# Nanobody variants against a DNA alkylation repair protein

The target is a DNA alkylation repair protein from Bacillaceae.

Target sequence: MSEQVSKLKALFDENKNAANAGPMEAYMKHHFPFLGIKAPERTRLTRQFLNETAIHKGKTLPVSFLKELWALPEREYHYTAIDFTQRMHKVYEKEHLPFFEELIVTNSWWDSVDGLAPNVLGPYFKAYPDRLHHADKWALHENMWLRRTAILYQLKEKEQTDEERLFRYCRQNAQDPEFFIRKAIGWALREYSKTKPEPVENFIEKESLSNLSKREGLKQIQRVKKECSW

Starting nanobody sequence: QVQLVESGGGVVQPGRSLRLSCAASGFFSDDDNSGWYRQAPGKQRELVAYISDDEDDIRYADSVKGRFTISRDNSKNTMYLQMNSLKPEDTAVYYCARFTGGFYFDLYWGQGTQVTVSS

The predicted pose of the binder on its target:
Amino acid sequence: MSEQVSKLKALFDENKNAANAGPMEAYMKHHFPFLGIKAPERTRLTRQFLNETAIHKGKTLPVSFLKELWALPEREYHYTAIDFTQRMHKVYEKEHLPFFEELIVTNSWWDSVDGLAPNVLGPYFKAYPDRLHHADKWALHENMWLRRTAILYQLKEKEQTDEERLFRYCRQNAQDPEFFIRKAIGWALREYSKTKPEPVENFIEKESLSNLSKREGLKQIQRVKKECSW
Amino acid sequence: QVQLVESGGGVVQPGRSLRLSCAASGFFSDDDNSGWYRQAPGKQRELVAYISDDEDDIRYADSVKGRFTISRDNSKNTMYLQMNSLKPEDTAVYYCARFTGGFYFDLYWGQGTQVTVSS
């Protein structure tokens, strides 16, 4: 364990909270242990660590440090690894994609994938659009977390959303019985409808989506219609 | 800033009912999920009831199934726990909890309200 990871671990260990840890673990279906450190405190402790080590000031992504965090069991370290990776998006290189893929397919649950997709893969594919054929493959992949990433990486793109690609990935997964895929389709469509409600409404009407995907995808459109009615 | 305020606790005899309320203030989120937890003296805080933001996912601890009902009123940003057929084993401090949205979750607690069931 590197000196820097040991320092962060010592800082987080001093601030663990048993009253929070149990409920957090149960909420995540006991897939991961938790220290019980809530996001504001985790952000404060991470800032203290960065001020003391300056590891975030490097000109390259510190992949080895991030892999060490990812190897720790407690989920707060995984969130810290994702946040740090997002923070350093200006230093991404094309060759980082295998590392990002590793994060998607290991320690996988909805919380890590939902952090990675829009916040890491979104900026990555914006910087390297010639790599988008990987997202095309992910949309058809056997691993559902790669499929969910393909559906969600554009969540923050608003007007810059590649609508053809978004709708294609949703269509390709429309008959998937997996709850996390049906929910991802609904979420991606709901979010994009805040920018382009008519294309989304037409897509939902035309395509044979699950009831869950339709209901979730229409929520924003239906809320706006209700607010605009007399 | 989210603030959670419980009310409706008290002392009741076995077999009676209480209704707890949890009012949330501060920012408002479509994606927040909520629950009631309880903690008896010397024990860890345990889940009592959970309700999702759209009310499609409702769960209860086995010890309260059929007796307790969780609900929410999104227009008032308030969650409720109807507790029927109360037993001495239900005596605890009851906390409302909110799992806030975003790409991860974060956990918020109220201050707690005492429920005491004794003959």
């Amino acid at each position: 364990m590197s000196e820097q990871v040991s320092k962060l671990k010592a800082l987080f260990d001093e601030n663990k909270n048993a009253a929070n840890a149990g409920p957090m673990e149960a909420y995540m279906k006991h897939h991961f242990p938790f220290l019980g450190i809530k996001a504001p405190e985790r952000t404060r402790l991470t800032r203290q660590f960065l001020n003391e080590t300056a590891i975030h000031k490097g000109k390259t992504l510190p992949v080895s440090f991030l892999k060490e965090l990812w190897a720790l069991p407690e989920r707060e370290y995984h969130y810290t690894a994702i946040d740090f990776t997002q923070r350093m998006h200006k230093v991404y290189e094309k060759e980082h994609l295998p590392f990002f893929e590793e994060l998607i397919v290991t320690n996988s649950w909805w919380d890590s994938v939902d952090g990675l997709a829009p916040n890491v893969l979104g900026p990555y594919f914006k910087a390297y659009p010639d790599r988008l054929h990987h997202a095309d493959k992910w949309a058809l992949h056997e691993n559902m977390w790669l499929r969910r990433t393909a559906i969600l990486y554009q969540l923050k793109e608003k007007e810059q959303t590649d609508e053809e690609r978004l709708f294609r990935y949703c269509r390709q997964n429309a008959q998937d019985p997996e709850f996390f895929i049906r929910k991802a389709i609904g979420w991606a469509l709901r979010e994009y409808s805040k920018t382009k409600p008519e294309p989304v409404e037409n897509f939902i009407e035309k395509e044979s989506l699950s009831n869950l995907s339709k209901r979730e995808g229409l929520k924003q459109i239906q809320r706006v219609k209700k607010e605009c009615s007399w | 800033q989210v603030q959670l305020v419980e009310s409706g606790g008290g002392v009741v005899q076995p077999g009676r009912s209480l209704r707890l309320s949890c009012a949330a203030s501060g920012f408002f989120s479509d994606d927040d999920n909520s629950g009631w937890y309880r903690q008896a003296p010397g024990k860890q805080r345990e889940l009592v009831a959970y309700i999702s933001d759209d009310e499609d996912d409702i769960r209860y601890a086995d010890s309260v199934k059929g007796r307790f009902t969780i609900s929410r009123d999104n227009s008032k940003n308030t969650m409720y726990l109807q507790m029927n057929s109360l037993k001495p084993e239900d005596t605890a401090v009851y906390y409302c909890a909110r799992f806030t949205g975003g790409f991860y979750f974060d956990l918020y607690w109220g201050q707690g309200t005492q429920v005491t069931v004794s003959s």

All complexes described here are computed models, and every binding outcome is a prediction rather than a measurement.

1. The first mutant carries F103Y and F105V in the binder's CDR3. F103 rests against target D114, P118, N119, K156 and W187, and F105 against target M24, Y27, M28 and F34. With both replacements introduced, predicted affinity falls sharply, and the starting design remains the parent sequence. No reliable binding pose emerges. Valine may be too small for the hydrophobic patch, but its effect cannot be separated from that of F103Y.

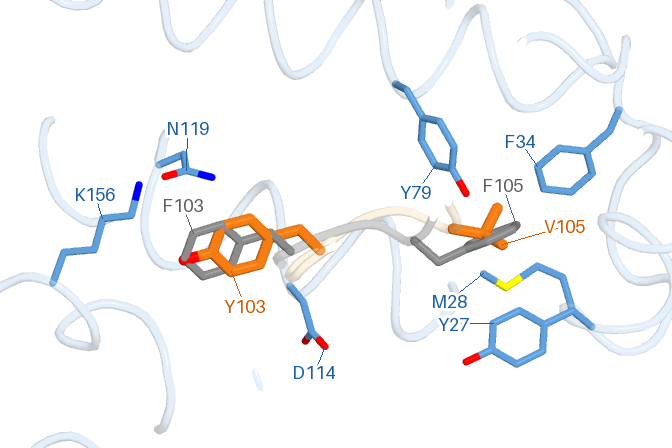
F103Y and F105V, with old side chains in gray, new ones in orange, and target residues including Y27, F34 and N119 in blue. Each close-up shows one of several predicted models, with close polar atoms joined by dashes; some don't hold up in repeat predictions, and the text doesn't count them.

2. This mutant pairs F103Y with Y104I. Next to F103 in CDR3, Y104 touches target Y79, I82 and D83 and hydrogen bonds to D83. Should both replacements be made, recognition of the target is expected to deteriorate greatly, so neither is kept. The binder cannot be placed with confidence. Losing the ring and hydroxyl of Y104 is a plausible cause, although F103Y may again contribute.

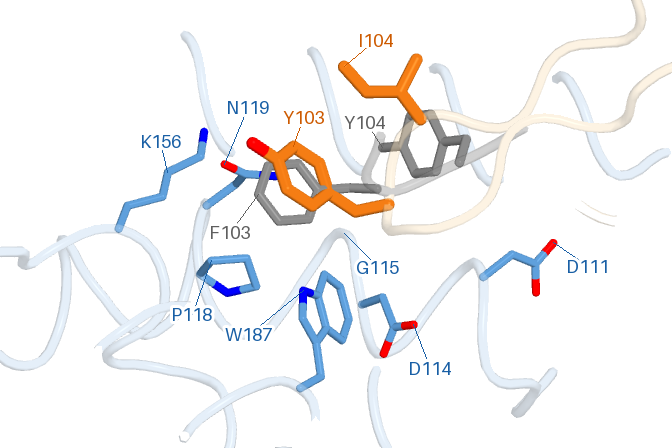
F103Y and Y104I near target D114, N119, K156 and W187.

3. D56E in CDR2 comes together with F103P. D56 forms a salt bridge with target R215, while F103 covers the patch around target P118 and W187. The predicted effect is favorable, and this mutant becomes the parent sequence. E56 only grazes target R215, and P103 sits against target G115. These sparser contacts do not explain the gain, though proline might stiffen CDR3 in a useful shape.

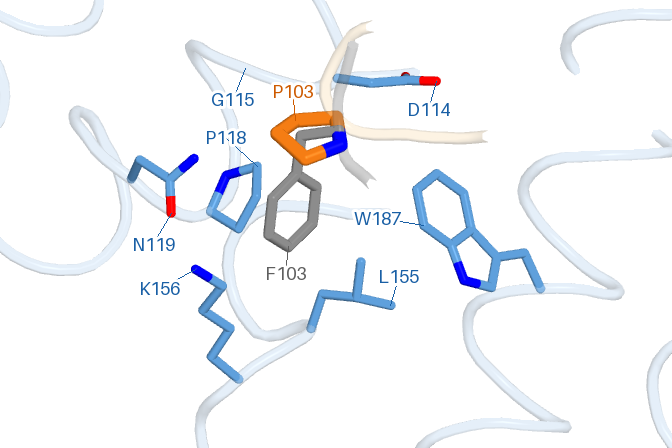
F103P with target G115, P118 and W187.

4. R59N replaces a CDR2 arginine that lies against target K29, putting positive charges close together. Benchmarked against the parent sequence, the mutant ranks about equally for predicted binding and is not adopted. N59 makes no lasting target contact. Relief from repulsion may be offset by the lost packing.

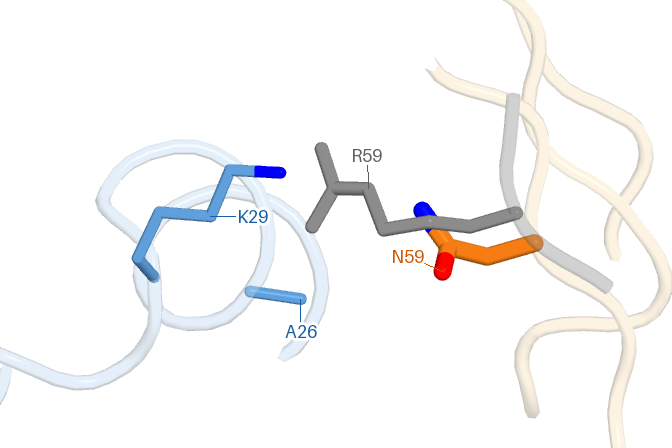
R59N beside target A26 and K29.

5. N33Y alters a CDR1 residue that both touches and hydrogen bonds to target Y27. In the model it seems to hurt binding badly, and N33 stays. Y33 still meets target Y27 but hydrogen bonds to target K29. The binder shifts, and its Y50 loses contact with target Y27, suggesting that the larger ring does not fit the original arrangement.

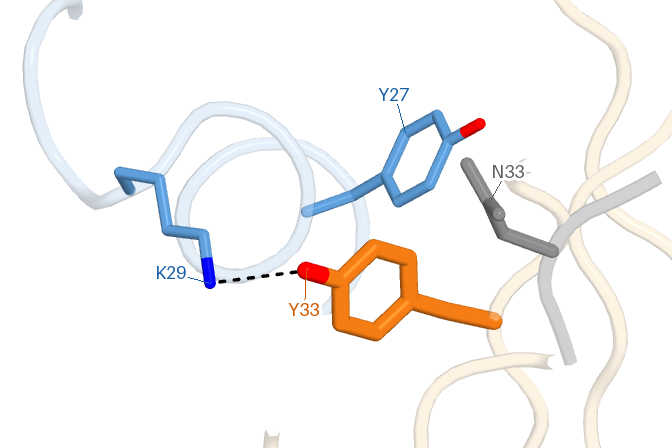
N33Y with target Y27 and K29.

6. P103R replaces the CDR3 proline resting on target G115. With arginine introduced, predicted affinity holds roughly steady, and the parent sequence keeps proline. R103 gains a salt bridge to target D83 and a hydrogen bond to target Q86, but approaches the target's positive K156. That repulsion, along with packing lost by binder Y50 and D106, may cancel the benefit.

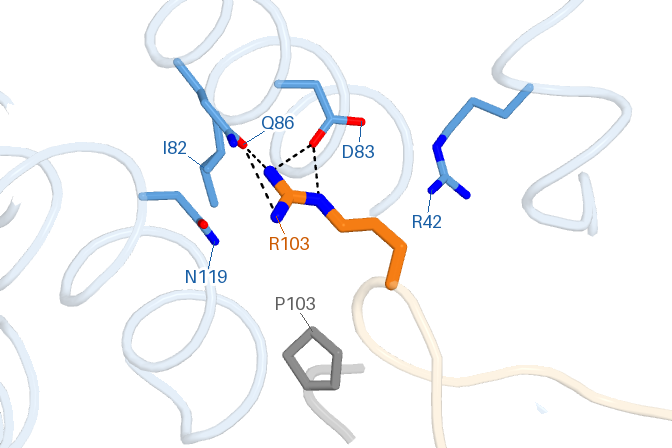
P103R near target D83 and Q86, with the old binder overlaid on the new pose.

7. Y104W changes the tyrosine that lies against target Y79, I82 and D83, hydrogen bonding to D83 and the Y79 backbone. If it is made, recognition is predicted to deteriorate severely, so Y104 is retained. No dependable pose is found. Tryptophan is aromatic but bulkier and has no hydroxyl, so the site probably needs tyrosine's size, its hydrogen bonding, or both.

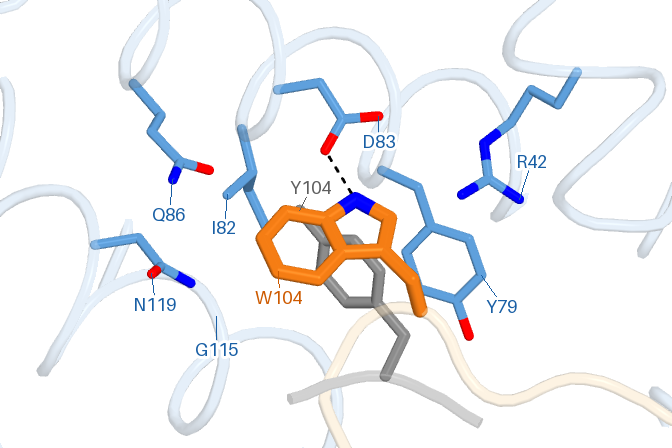
Y104W with target Y79, I82 and D83.

8. This mutant combines F28I in CDR1 with F105I. Binder F28 has no stable target contact, whereas F105 nestles among target M24, Y27, M28, F34 and W110. The computed effect is strongly unfavorable, and both replacements are dropped. The model gives no trustworthy placement. As in mutant 1, a smaller branched side chain may fill the patch poorly, although F28I could also disturb CDR1.

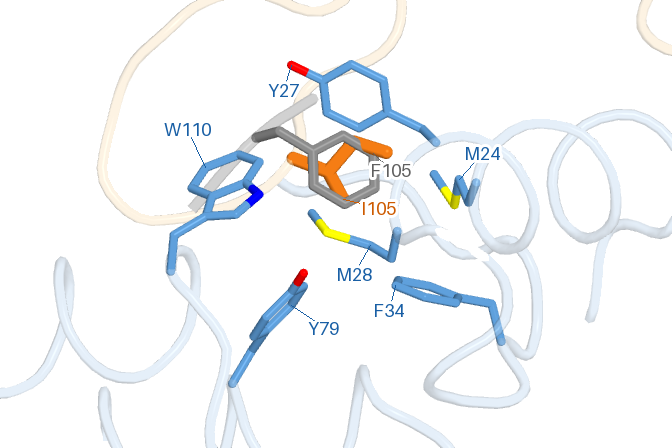
F105I among target M24, Y27, M28, F34 and W110.

9. D57L in CDR2 accompanies D106E in CDR3. D57 forms a salt bridge with target K29, and D106 touches target K38 and A39, hydrogen bonding to the A39 backbone. Compared with the parent sequence, the mutant ranks higher for predicted binding and takes its place. L57 has no persistent contact, and E106 only brushes target A39 and P40. Binder F99 and Y104 gain packing with target P23 and D111, respectively, while binder N33 loses its hydrogen bond. The benefit may be indirect, and neither replacement can be credited alone.

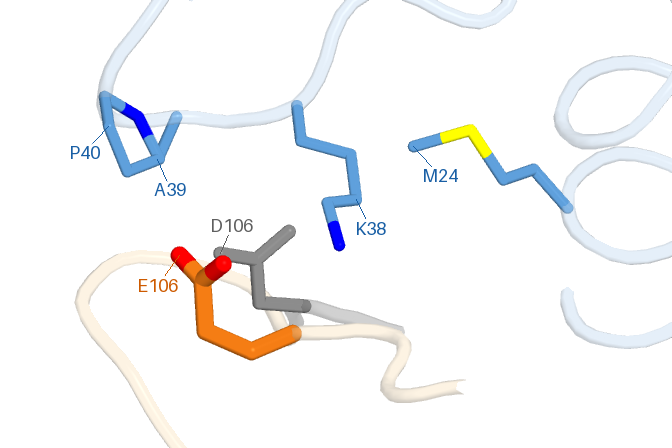
D106E beside target K38, A39 and P40.

10. S52D changes a CDR2 serine that makes no regular contact with the target. It seems to help modeled binding and joins the parent sequence. D52 forms a salt bridge with target K29, so the gain likely comes from placing a negative charge within reach of lysine.

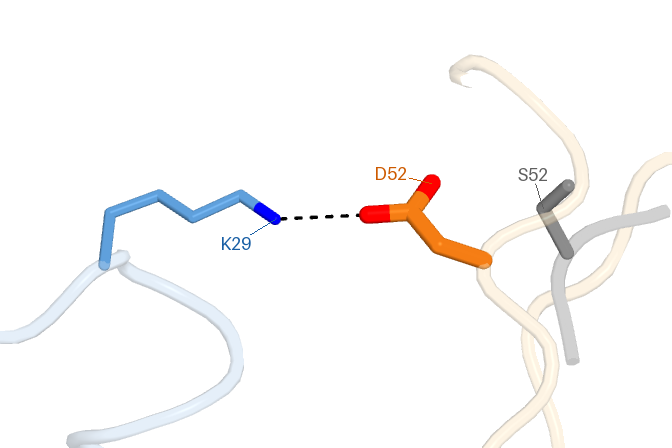
S52D with target K29.

11. F99W enlarges a CDR3 ring that lies against target P23 and Y27. With tryptophan in place, predicted affinity drops steeply, and F99 stays. W99 still touches target Y27, but the binder moves. Its Y104 loses both packing and a backbone hydrogen bond with target Y79, and its E55 loses a salt bridge with target K29. The extra bulk probably pushes these residues out of position.

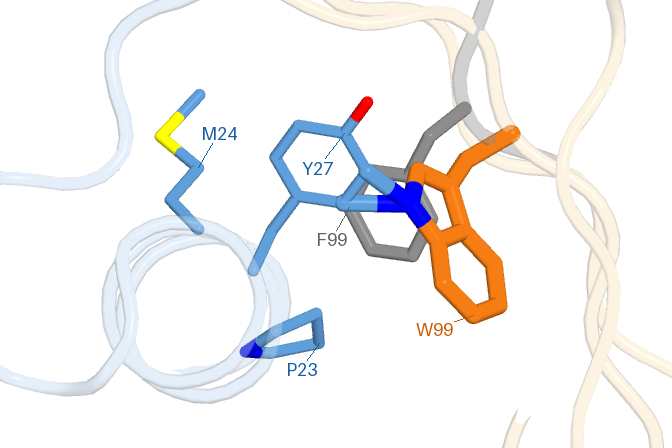
F99W with target P23, M24 and Y27.

12. D54S removes a CDR2 charge that pairs with target K183. Should it be made, recognition is expected to improve, and it is carried forward. S54 makes only glancing contacts with target F179, K183, L212, R215 and E216. Binder D52 now pairs with target K183 instead of K29. Binder N33 regains its hydrogen bond, and framework Y37 and L47 add contacts with target P23 and A26, respectively. Removing a negative charge near target E216 may let this acidic loop settle more comfortably.

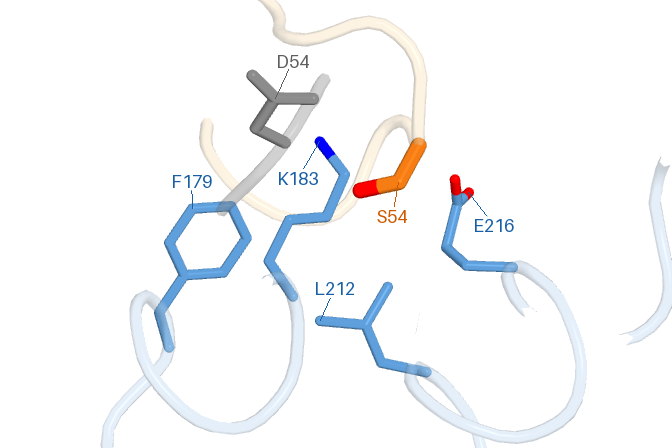
D54S near target F179, K183, L212 and E216, with the old binder overlaid on the new pose.

13. This mutant carries N33Y and D52W. N33 hydrogen bonds to target Y27, while D52 touches target F179 and pairs with target K183. The prediction is strongly unfavorable, and the parent sequence is unchanged. Y33 lies against target A26 and Y27, and W52 against target Y27 and K29. The pose changes, costing binder Y37, L47 and Y50 contacts. Crowding around target Y27 and loss of the K183 salt bridge may both contribute.

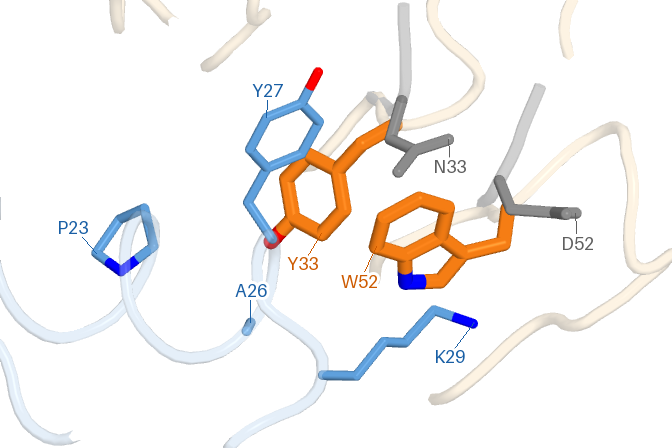
D52W and N33Y near target A26, Y27 and K29, with the old binder overlaid on the new pose.

14. D52M and F99M replace the aspartate beside target F179 and K183 and the ring resting on target Y27. Set against the parent sequence, this mutant ranks far lower for predicted binding and is discarded. No convincing pose results. Methionine supplies neither a charge nor a flat ring, and either loss could be responsible.

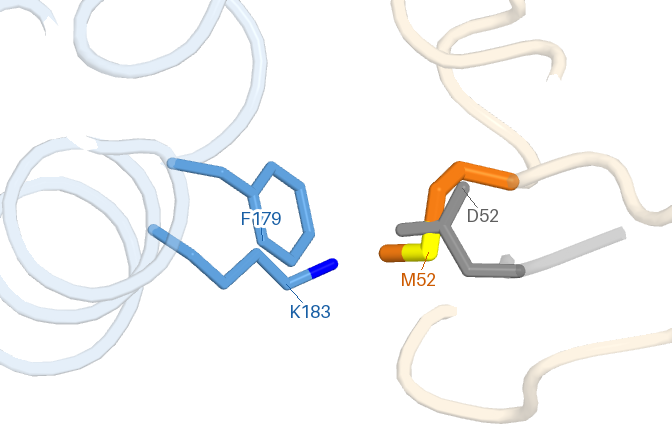
D52M with target F179 and K183.

The best design overall is mutant 12, which carries S52D, D54S, D56E, D57L, F103P and D106E. It is predicted to bind far better than the starting nanobody, and its interface is modeled with confidence.

Final sequence: QVQLVESGGGVVQPGRSLRLSCAASGFFSDDDNSGWYRQAPGKQRELVAYIDDSEELIRYADSVKGRFTISRDNSKNTMYLQMNSLKPEDTAVYYCARFTGGPYFELYWGQGTQVTVSS

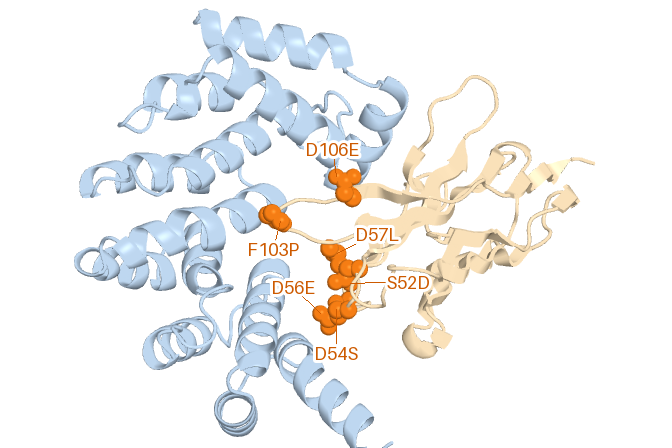
The final complex, with the target in pale blue, the binder in pale orange and side chains that differ from the start as orange spheres.

The predictions favor a binder built around CDR3 aromatics: tyrosine at 104 to hydrogen bond with target Y79 and D83, phenylalanine at 99 against target Y27, and probably phenylalanine at 105 for the patch formed by target M24, Y27, M28 and F34. A compact polar residue at binder position 33 also suits target Y27. Position 103 is more tolerant, with proline and arginine faring alike.

In CDR2, they favor selectively placed acids: D52 and D53 toward target K183, and E56 toward target R182. A small neutral residue is preferred at 54, while L57 ends up against target F179. They argue against larger rings at binder positions 33 and 99, against replacing Y104 or shrinking F105, and against assuming that every salt bridge helps.